The target was the CRISPR type III-B/RAMP module-associated protein Cmr5 from Pseudomonadota.

Target sequence: MRTMDQQRAEYAWEHVRGRCAKDYANLAKSMPAMVMTNGLMPTLAFLEGKGDAHHRRLLSDVLGWLIQRQILESEPDFRDAMEQLRKMSAREYQRATEETLAILKWIRHFADAVKE

Starting nanobody sequence, numbered sequentially along the chain: AVQLQASGGGFVQPGGSLRLSCAASGFVRYIWTTGWFRQAPGKEREFVSAIKRFSGRTYYADSVKGRFTISRDNSKNTVYLQMNSLRAEDTATYYCAAQILLFATVDAEENYDYWGQGTQVTVSS

The predicted pose of the binder on its target:
């Protein structure tokens, strides 16, 4: 039986290993502070608004984890994801934020370790 | 890593049916989309069909729409392609492939991270 943190590490490794660009790694370094300062939804909106490849990839990796944790339902597009987050109770939203920070810890560290 | 095994190909007469299987193993829980592509001799690989893991939404190339049906058995980590009303032009090696990137377009082969070895489908009198 694997702990939740082991599962986070596995997810992060599979999504960053072997293909991590320097721009993705640099972006990932700044993400935890951005979430803590601006909140989860503004941070996700920032990633969507930039629209380039490494922003889209990091957005996908974060939202993909929230779907794996059943915090987000189905495979939403960005608008659906924001609607689900907007409708959450404060407790559910805090849980989503905490899981985002937890997965970003692993994504950031692994991306920095294997960046090209 | 994800390993994909395609099977179920064979020789069939025009109008016949085959069912292809794509069994996934390894880190399968991170697959968002499983797709089928095909390549006939001397031609480029082309998109056939795809299915989303959670929503179950399906996609088909125009050339196979109405004849092919893609489905997924989550308990077996297996995706099926039911091919009906087969034609000579359906003759190809069929490959299954998996996307681990959310939001990637489903019909572009460059968006698929893992590929199976392929299975041969031959439709001939």
């Amino acid at each position: 039986m694997r702990t939740m943190d082991q599962q986070r590490a596995e997810y992060a490794w599979e999504h960053v290993r072997g293909r991590c660009a320097k721009d993705y790694a640099n972006l990932a370094k700044s993400m935890p502070a951005m979430v803590m300062t601006n909140g989860l939804m503004p941070t996700l909106a920032f990633l969507e608004g930039k629209g380039d490849a490494h922003h889209r990839r990091l957005l996908s990796d974060v939202l993909g984890w929230l779907i794996q944790r059943q915090i987000l339902e189905s495979e939403p597009d960005f608008r659906d994801a924001m609607e689900q987050l907007r409708k959450m109770s404060a407790r559910e939203y805090q849980r989503a934020t905490e899981e985002t920070l937890a997965i970003l810890k692993w994504i950031r560290h692994f991306a920095d370790a294997v960046k090209e | 890593a994800v390993q994909l095994q395609a099977s179920g190909g064979g020789f069939v007469q025009p109008g016949g049916s085959l069912r292809l299987s794509c069994a996934a193993s390894g880190f399968v829980r991170y697959i968002w989309t499983t797709g089928w592509f095909r390549q006939a001799p001397g031609k480029e690989r082309e998109f056939v069909s795809a299915i989303k893991r959670f929503s179950g939404r399906t996609y088909y190339a125009d050339s196979v729409k109405g004849r092919f049906t893609i489905s997924r058995d989550n308990s077996k980590n297996t995706v099926y392609l039911q091919m009906n009303s087969l034609r000579a032009e359906d003759t190809a090696t069929y490959y299954c492939a998996a996307q681990i990137l959310l939001f990637a377009t489903v019909d572009a082969e460059e968006n698929y991270d893992y590929w199976g070895q392929g299975t041969q489908v031959t439709v001939s009198s």

All structures were predicted, and every effect reported here rests on a computed assessment of the interface rather than a measurement.

## Variant 1: R29Y

The CDR1 swap R29Y was predicted to match the starting design, which remained the incumbent. Arg29 had made a backbone hydrogen bond to target Gln68 but lay near the like-charged target Arg2. Tyr29 only grazed Gln68, so relief from repulsion may have offset the lost bond.

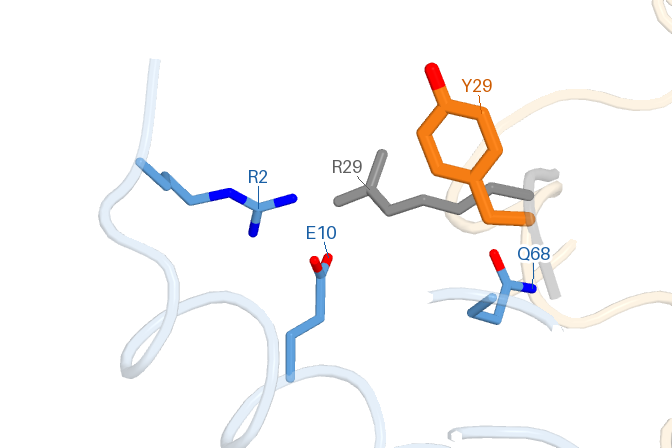
R29Y is shown with the old side chain in gray, the new one in orange, and target Arg2, Glu10 and Gln68 in blue. These views use one predicted model apiece and draw its polar contacts as dashes; the discussion ignores those that don't recur across predictions.

## Variant 2: L102N

Swapping in L102N in CDR3 gave a weaker predicted binder. Leu102 had packed against target Ser60, Leu63 and Ile67, with a backbone hydrogen bond to Ser60. Asn102 could not be placed reliably, but a polar amide was probably a poor partner for this largely hydrophobic helical surface.

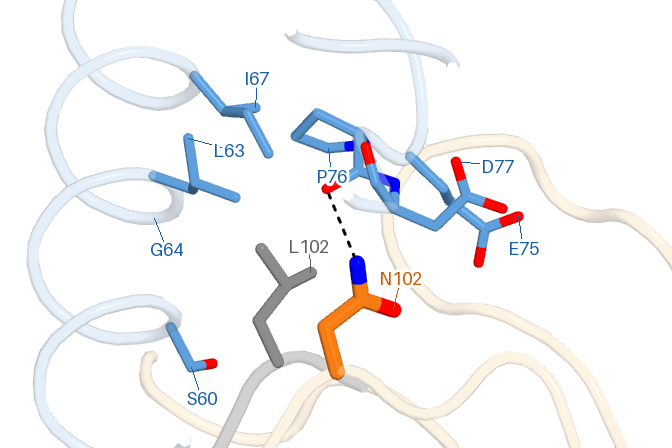
L102N is shown with target Ser60, Leu63 and Ile67.

## Variant 3: L101N

In this binder, L101N boosted predicted binding and was carried forward. Leu101 in CDR3 had rested against target Arg57, whereas Asn101 hydrogen-bonded to target Ser60. The binder's neighbouring Phe103 also gained packing against target Arg56 and Ser60. A small amide appeared to suit these polar surroundings better than a hydrocarbon side chain.

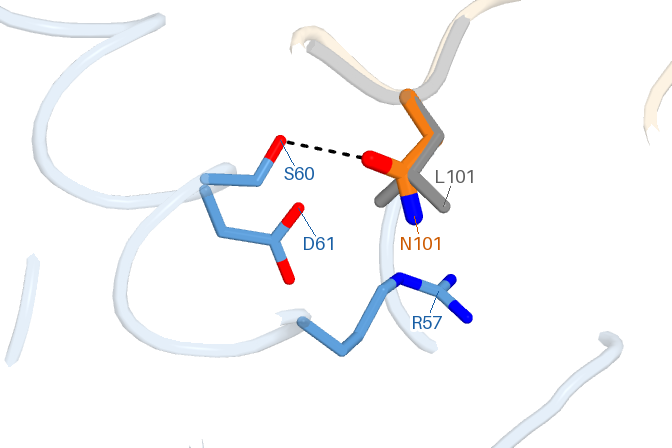
L101N is shown beside target Arg57, Ser60 and Asp61.

## Variant 4: F54K

With F54K installed in CDR2, the nanobody was predicted to be a superior binder and became the incumbent. Phe54 had packed against target Glu75 and formed a backbone hydrogen bond to it. Lys54 kept both interactions and also reached target Ile67 and Ser74. Its flexible chain may have fitted beside this target loop more easily than a rigid ring; no salt bridge to Glu75 was seen.

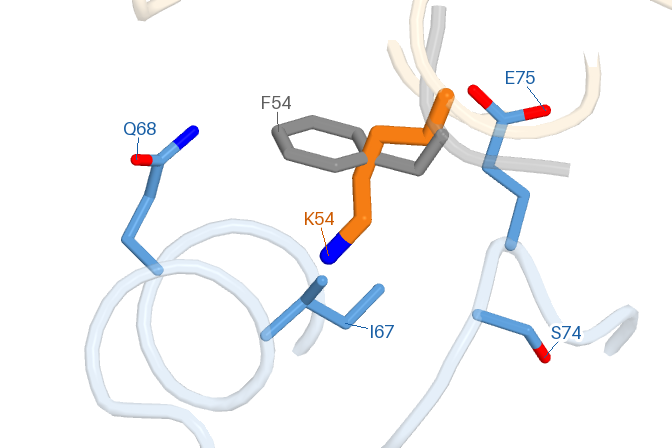
F54K is shown with target Ile67, Ser74 and Glu75.

## Variant 5: W32S

The CDR1 swap W32S was predicted to underperform the incumbent by a wide margin. Trp32 had covered target Gly64, Ile67 and Glu75, while the placement of Ser32 was uncertain. Glycine leaves room on a helix surface for a large side chain to lie close, and serine was presumably too small and polar to fill it.

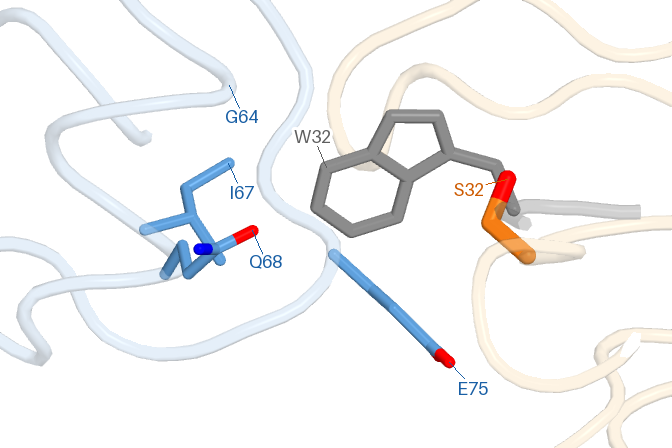
W32S is shown near target Gly64, Ile67 and Glu75.

## Variant 6: F103N

Swapping in F103N left the nanobody a weaker binder in the prediction. Phe103 in CDR3 had packed against target Leu59, Ser60, Leu63 and Asp77, with a backbone hydrogen bond to Ser60; Asn103 merely brushed Ser60 and Pro76. Binder Asn101 switched its hydrogen bond from Ser60 to Arg57, and binder Lys54 lost its Ile67 contact and its backbone bond to Glu75. The ring thus seemed both to cover hydrophobic surface and to steady the wider interface.

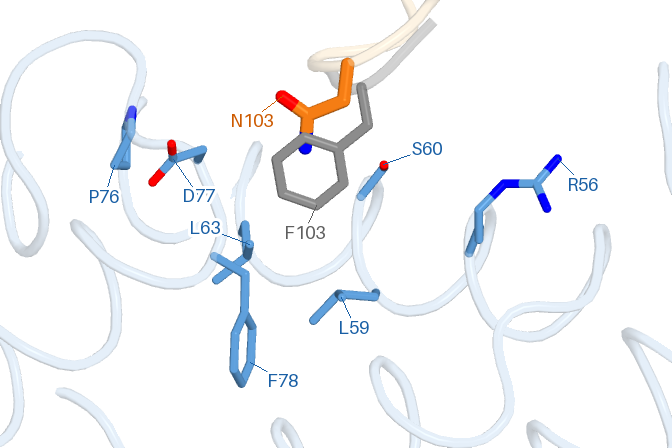
F103N is shown among target Leu59, Ser60, Leu63, Pro76 and Asp77.

## Variant 7: K54L

In this binder, K54L did not appreciably alter predicted binding, and Lys54 was retained. Leu54 kept the contacts with target Ser74 and Glu75, including the backbone hydrogen bond, but not that with Ile67. Binder Leu102 gained packing against Glu75. The tie suggested that the earlier gain at position 54 owed more to replacing the ring than to adding a positive charge.

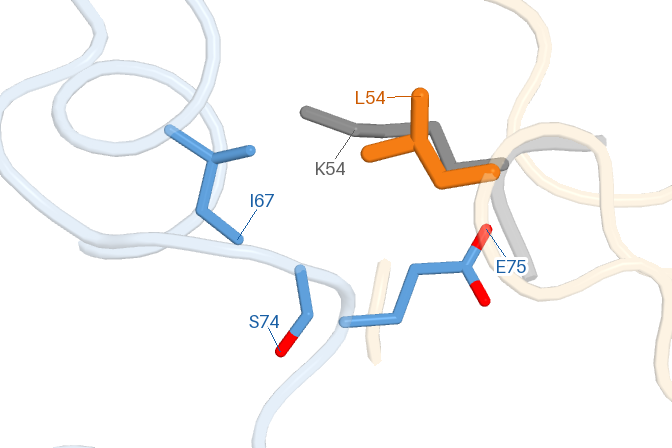
K54L is shown beside target Ile67, Ser74 and Glu75.

## Variant 8: F27A

With F27A installed in CDR1, the nanobody was modelled as a roughly equivalent binder, and the incumbent stood. Phe27 had lain against target Glu10 and Glu14, whereas Ala27 reached only Glu14. Binder Leu102 also lost its backbone bond to target Ser60. The ring apparently contributed little on this acidic surface.

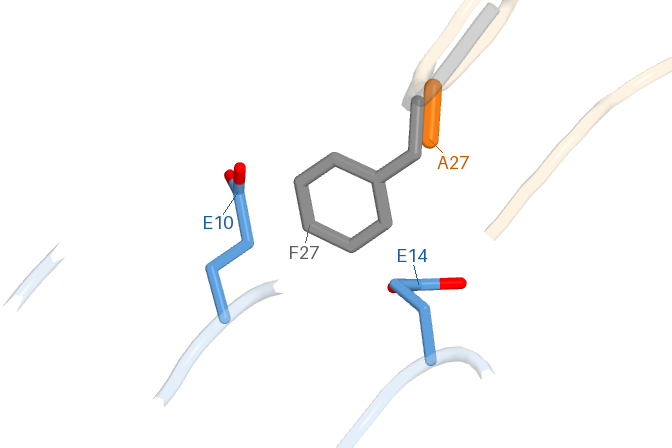
F27A is shown with target Glu10 and Glu14.

## Variant 9: F27Y and L102F

Together, F27Y and L102F were predicted to underperform the incumbent. Tyr27 preserved the packing of Phe27 and added a hydrogen bond to target Glu10. Phe102 spread beyond target Leu63 and Ile67 onto Ser60, Gly64 and Pro76, but lacked leucine's backbone bond to Ser60. Elsewhere, binder Lys54 lost its packing against Ile67, and binder Tyr114 its hydrogen bond to target Glu14. The bulkier residue at 102 may have shifted the binder, although neither swap was tested alone.

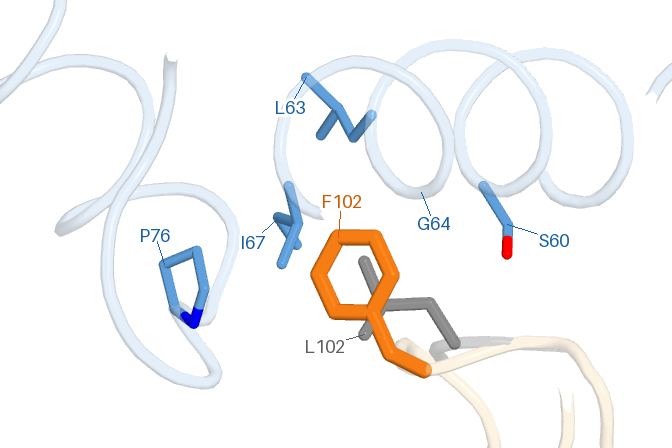
L102F is shown with target Ser60, Leu63, Gly64, Ile67 and Pro76.

## Variant 10: Y30F and N111E

Swapping in Y30F and N111E gave a stronger predicted binder, and both were carried forward. In CDR1, Phe30 retained tyrosine's packing against target Glu10, Tyr11, Glu14 and His15 but gave up the hydrogen bond to Glu10. In CDR3, Asn111 had only skimmed target Arg19, and Glu111 made no consistent contact. Binder Lys54 lost its packing against target Ile67. These contacts did not explain the gain, which could not be assigned to either swap.

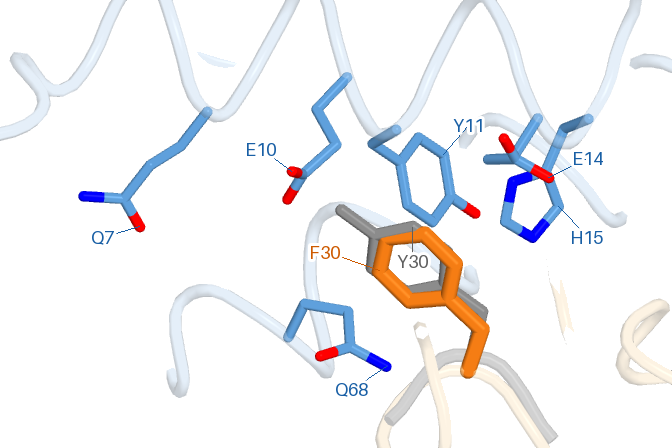
Y30F is shown among target Glu10, Tyr11, Glu14 and His15.

## Variant 11: R29Q

In this binder, R29Q left predicted binding essentially unchanged and was not adopted. In the incumbent, Arg29 formed a salt bridge with target Glu10 while still lying near target Arg2. Gln29 removed both the attraction and the repulsion and kept the backbone bond to target Gln68. As with R29Y, the side chain seemed to matter little on balance.

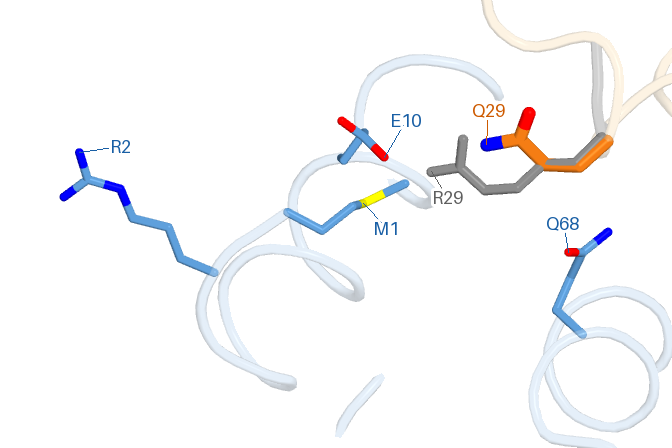
R29Q is shown near target Arg2, Glu10 and Gln68.

## Variant 12: L102Y

With L102Y installed, the nanobody was predicted to be an inferior binder. Tyr102 kept the backbone bond to target Ser60 and the contact with Ile67, but left Leu63 to pack against Glu75 and Pro76 and hydrogen-bond to their backbone. Binder Tyr114 also gained a bond to target Arg17. The added polar contacts apparently could not replace leucine's compact fit against the helix.

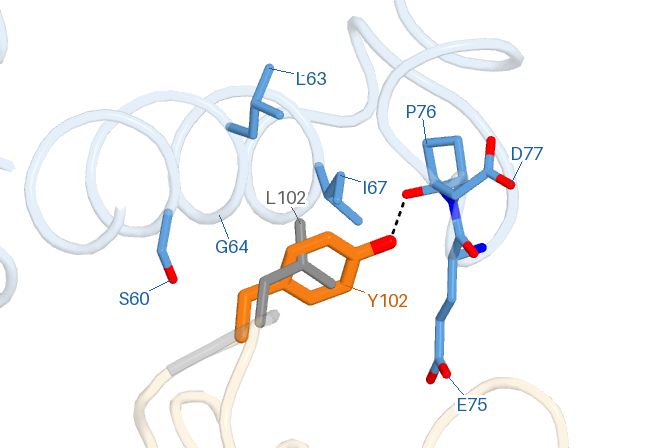
L102Y is shown with target Ser60, Leu63, Ile67, Glu75 and Pro76.

## Variant 13: N101P

The CDR3 swap N101P fell short of the incumbent in predicted binding. Asn101, which at this stage hydrogen-bonded to target Arg19, had also packed against target Arg57. Pro101 kept only the packing, while binder Leu102 gained packing against target Ser60. Like leucine, proline has no side-chain hydrogen-bonding group, which may explain why both trailed asparagine.

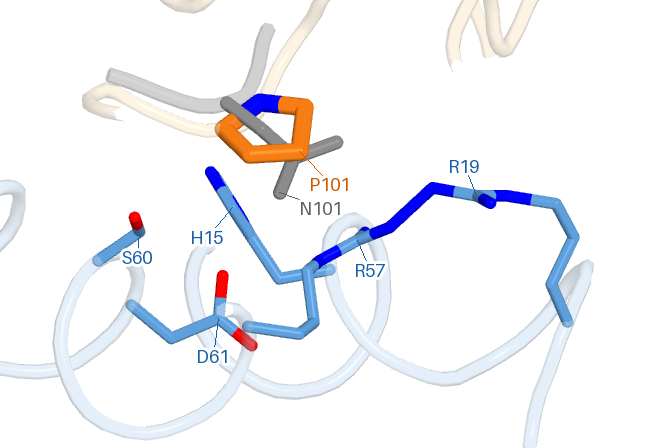
N101P is shown beside target Arg19, Arg57 and Ser60.

## Variant 14: W32F

Swapping in W32F produced a stronger predicted binder, which became the incumbent. Trp32 had by then been resting on target Ile67 and Glu75, whereas Phe32 lay against Gly64 and Ile67. In the binder's CDR2, Arg53 and Ser55 gained backbone hydrogen bonds to Glu75, and Lys54 regained its contact with Ile67. The smaller ring may have covered the helix while leaving CDR2 room to engage the target loop.

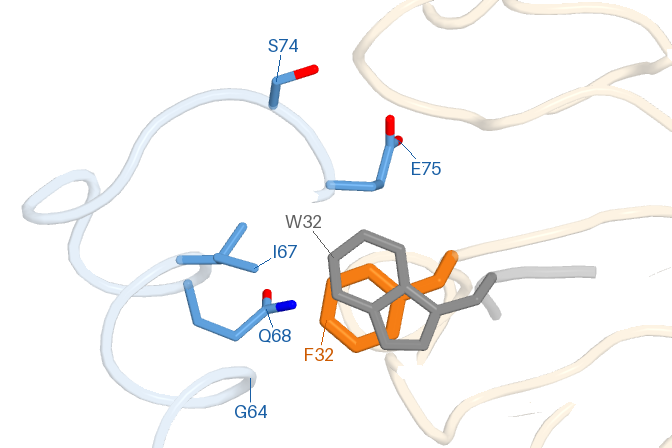
W32F is shown with target Gly64, Ile67 and Glu75.

## Variant 15: F32L

In this binder, F32L reduced predicted binding. Leu32 lost the ring's packing against target Gly64 and Ile67 and made only glancing contact with Glu75. New packing of binder Ile100 against target Glu14 did not compensate. Taken with the serine and tryptophan results, this suggested that position 32 needed a flat aromatic face as well as hydrophobicity.

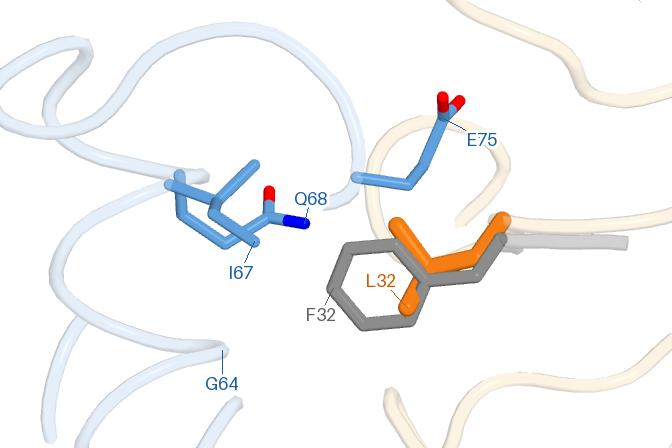
F32L is shown near target Gly64, Ile67 and Glu75.

## Overall best design

Variant 14 was the best design, carrying Y30F, W32F, F54K, L101N and N111E. It was predicted to bind far better than the starting nanobody, and its interface was modelled with confidence.

Final sequence: AVQLQASGGGFVQPGGSLRLSCAASGFVRFIFTTGWFRQAPGKEREFVSAIKRKSGRTYYADSVKGRFTISRDNSKNTVYLQMNSLRAEDTATYYCAAQINLFATVDAEEEYDYWGQGTQVTVSS

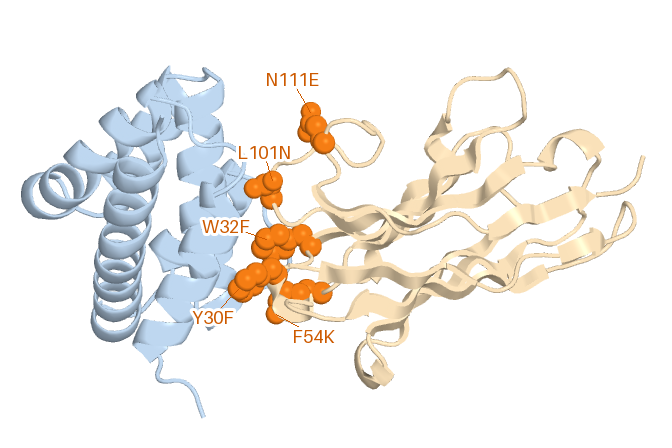
The whole final complex is shown with the target in pale blue, the binder in pale orange, and side chains that differ from the start as orange spheres.

## What the predictions favoured

The predictions favoured a hydrophobic core of binder positions 32, 102 and 103 against the target helix spanning Arg56 to Ile67. Position 32 did best with an aromatic ring over Gly64 and Ile67, with phenylalanine ahead of tryptophan. Leucine was preferred at 102, against Leu63 and Ile67. Phenylalanine at 103 bridged target Leu59 and Leu63 and the loop residues Asp77 and Phe78.

Around this core, binder position 101 favoured a hydrogen-bonding asparagine, whose partner varied and was target Arg57 in the final design. Position 54 accepted lysine or leucine beside target Glu75, which CDR2 held largely through backbone bonds. Binder Phe30 covered target Tyr11 and His15, though its benefit was seen only together with Glu111. Positions 27 and 29 tolerated the single swaps tried. Binder Asp113 formed a salt bridge with target Arg19, and binder Tyr114 a hydrogen bond with target Glu14, in both the starting and final designs, but neither was varied.

The predictions argued against small polar residues at binder positions 32, 102 and 103, leucine at 32, phenylalanine at 54, and leucine or proline at 101. They also disfavoured tyrosine, and possibly phenylalanine, at 102, even though those rings made additional contacts.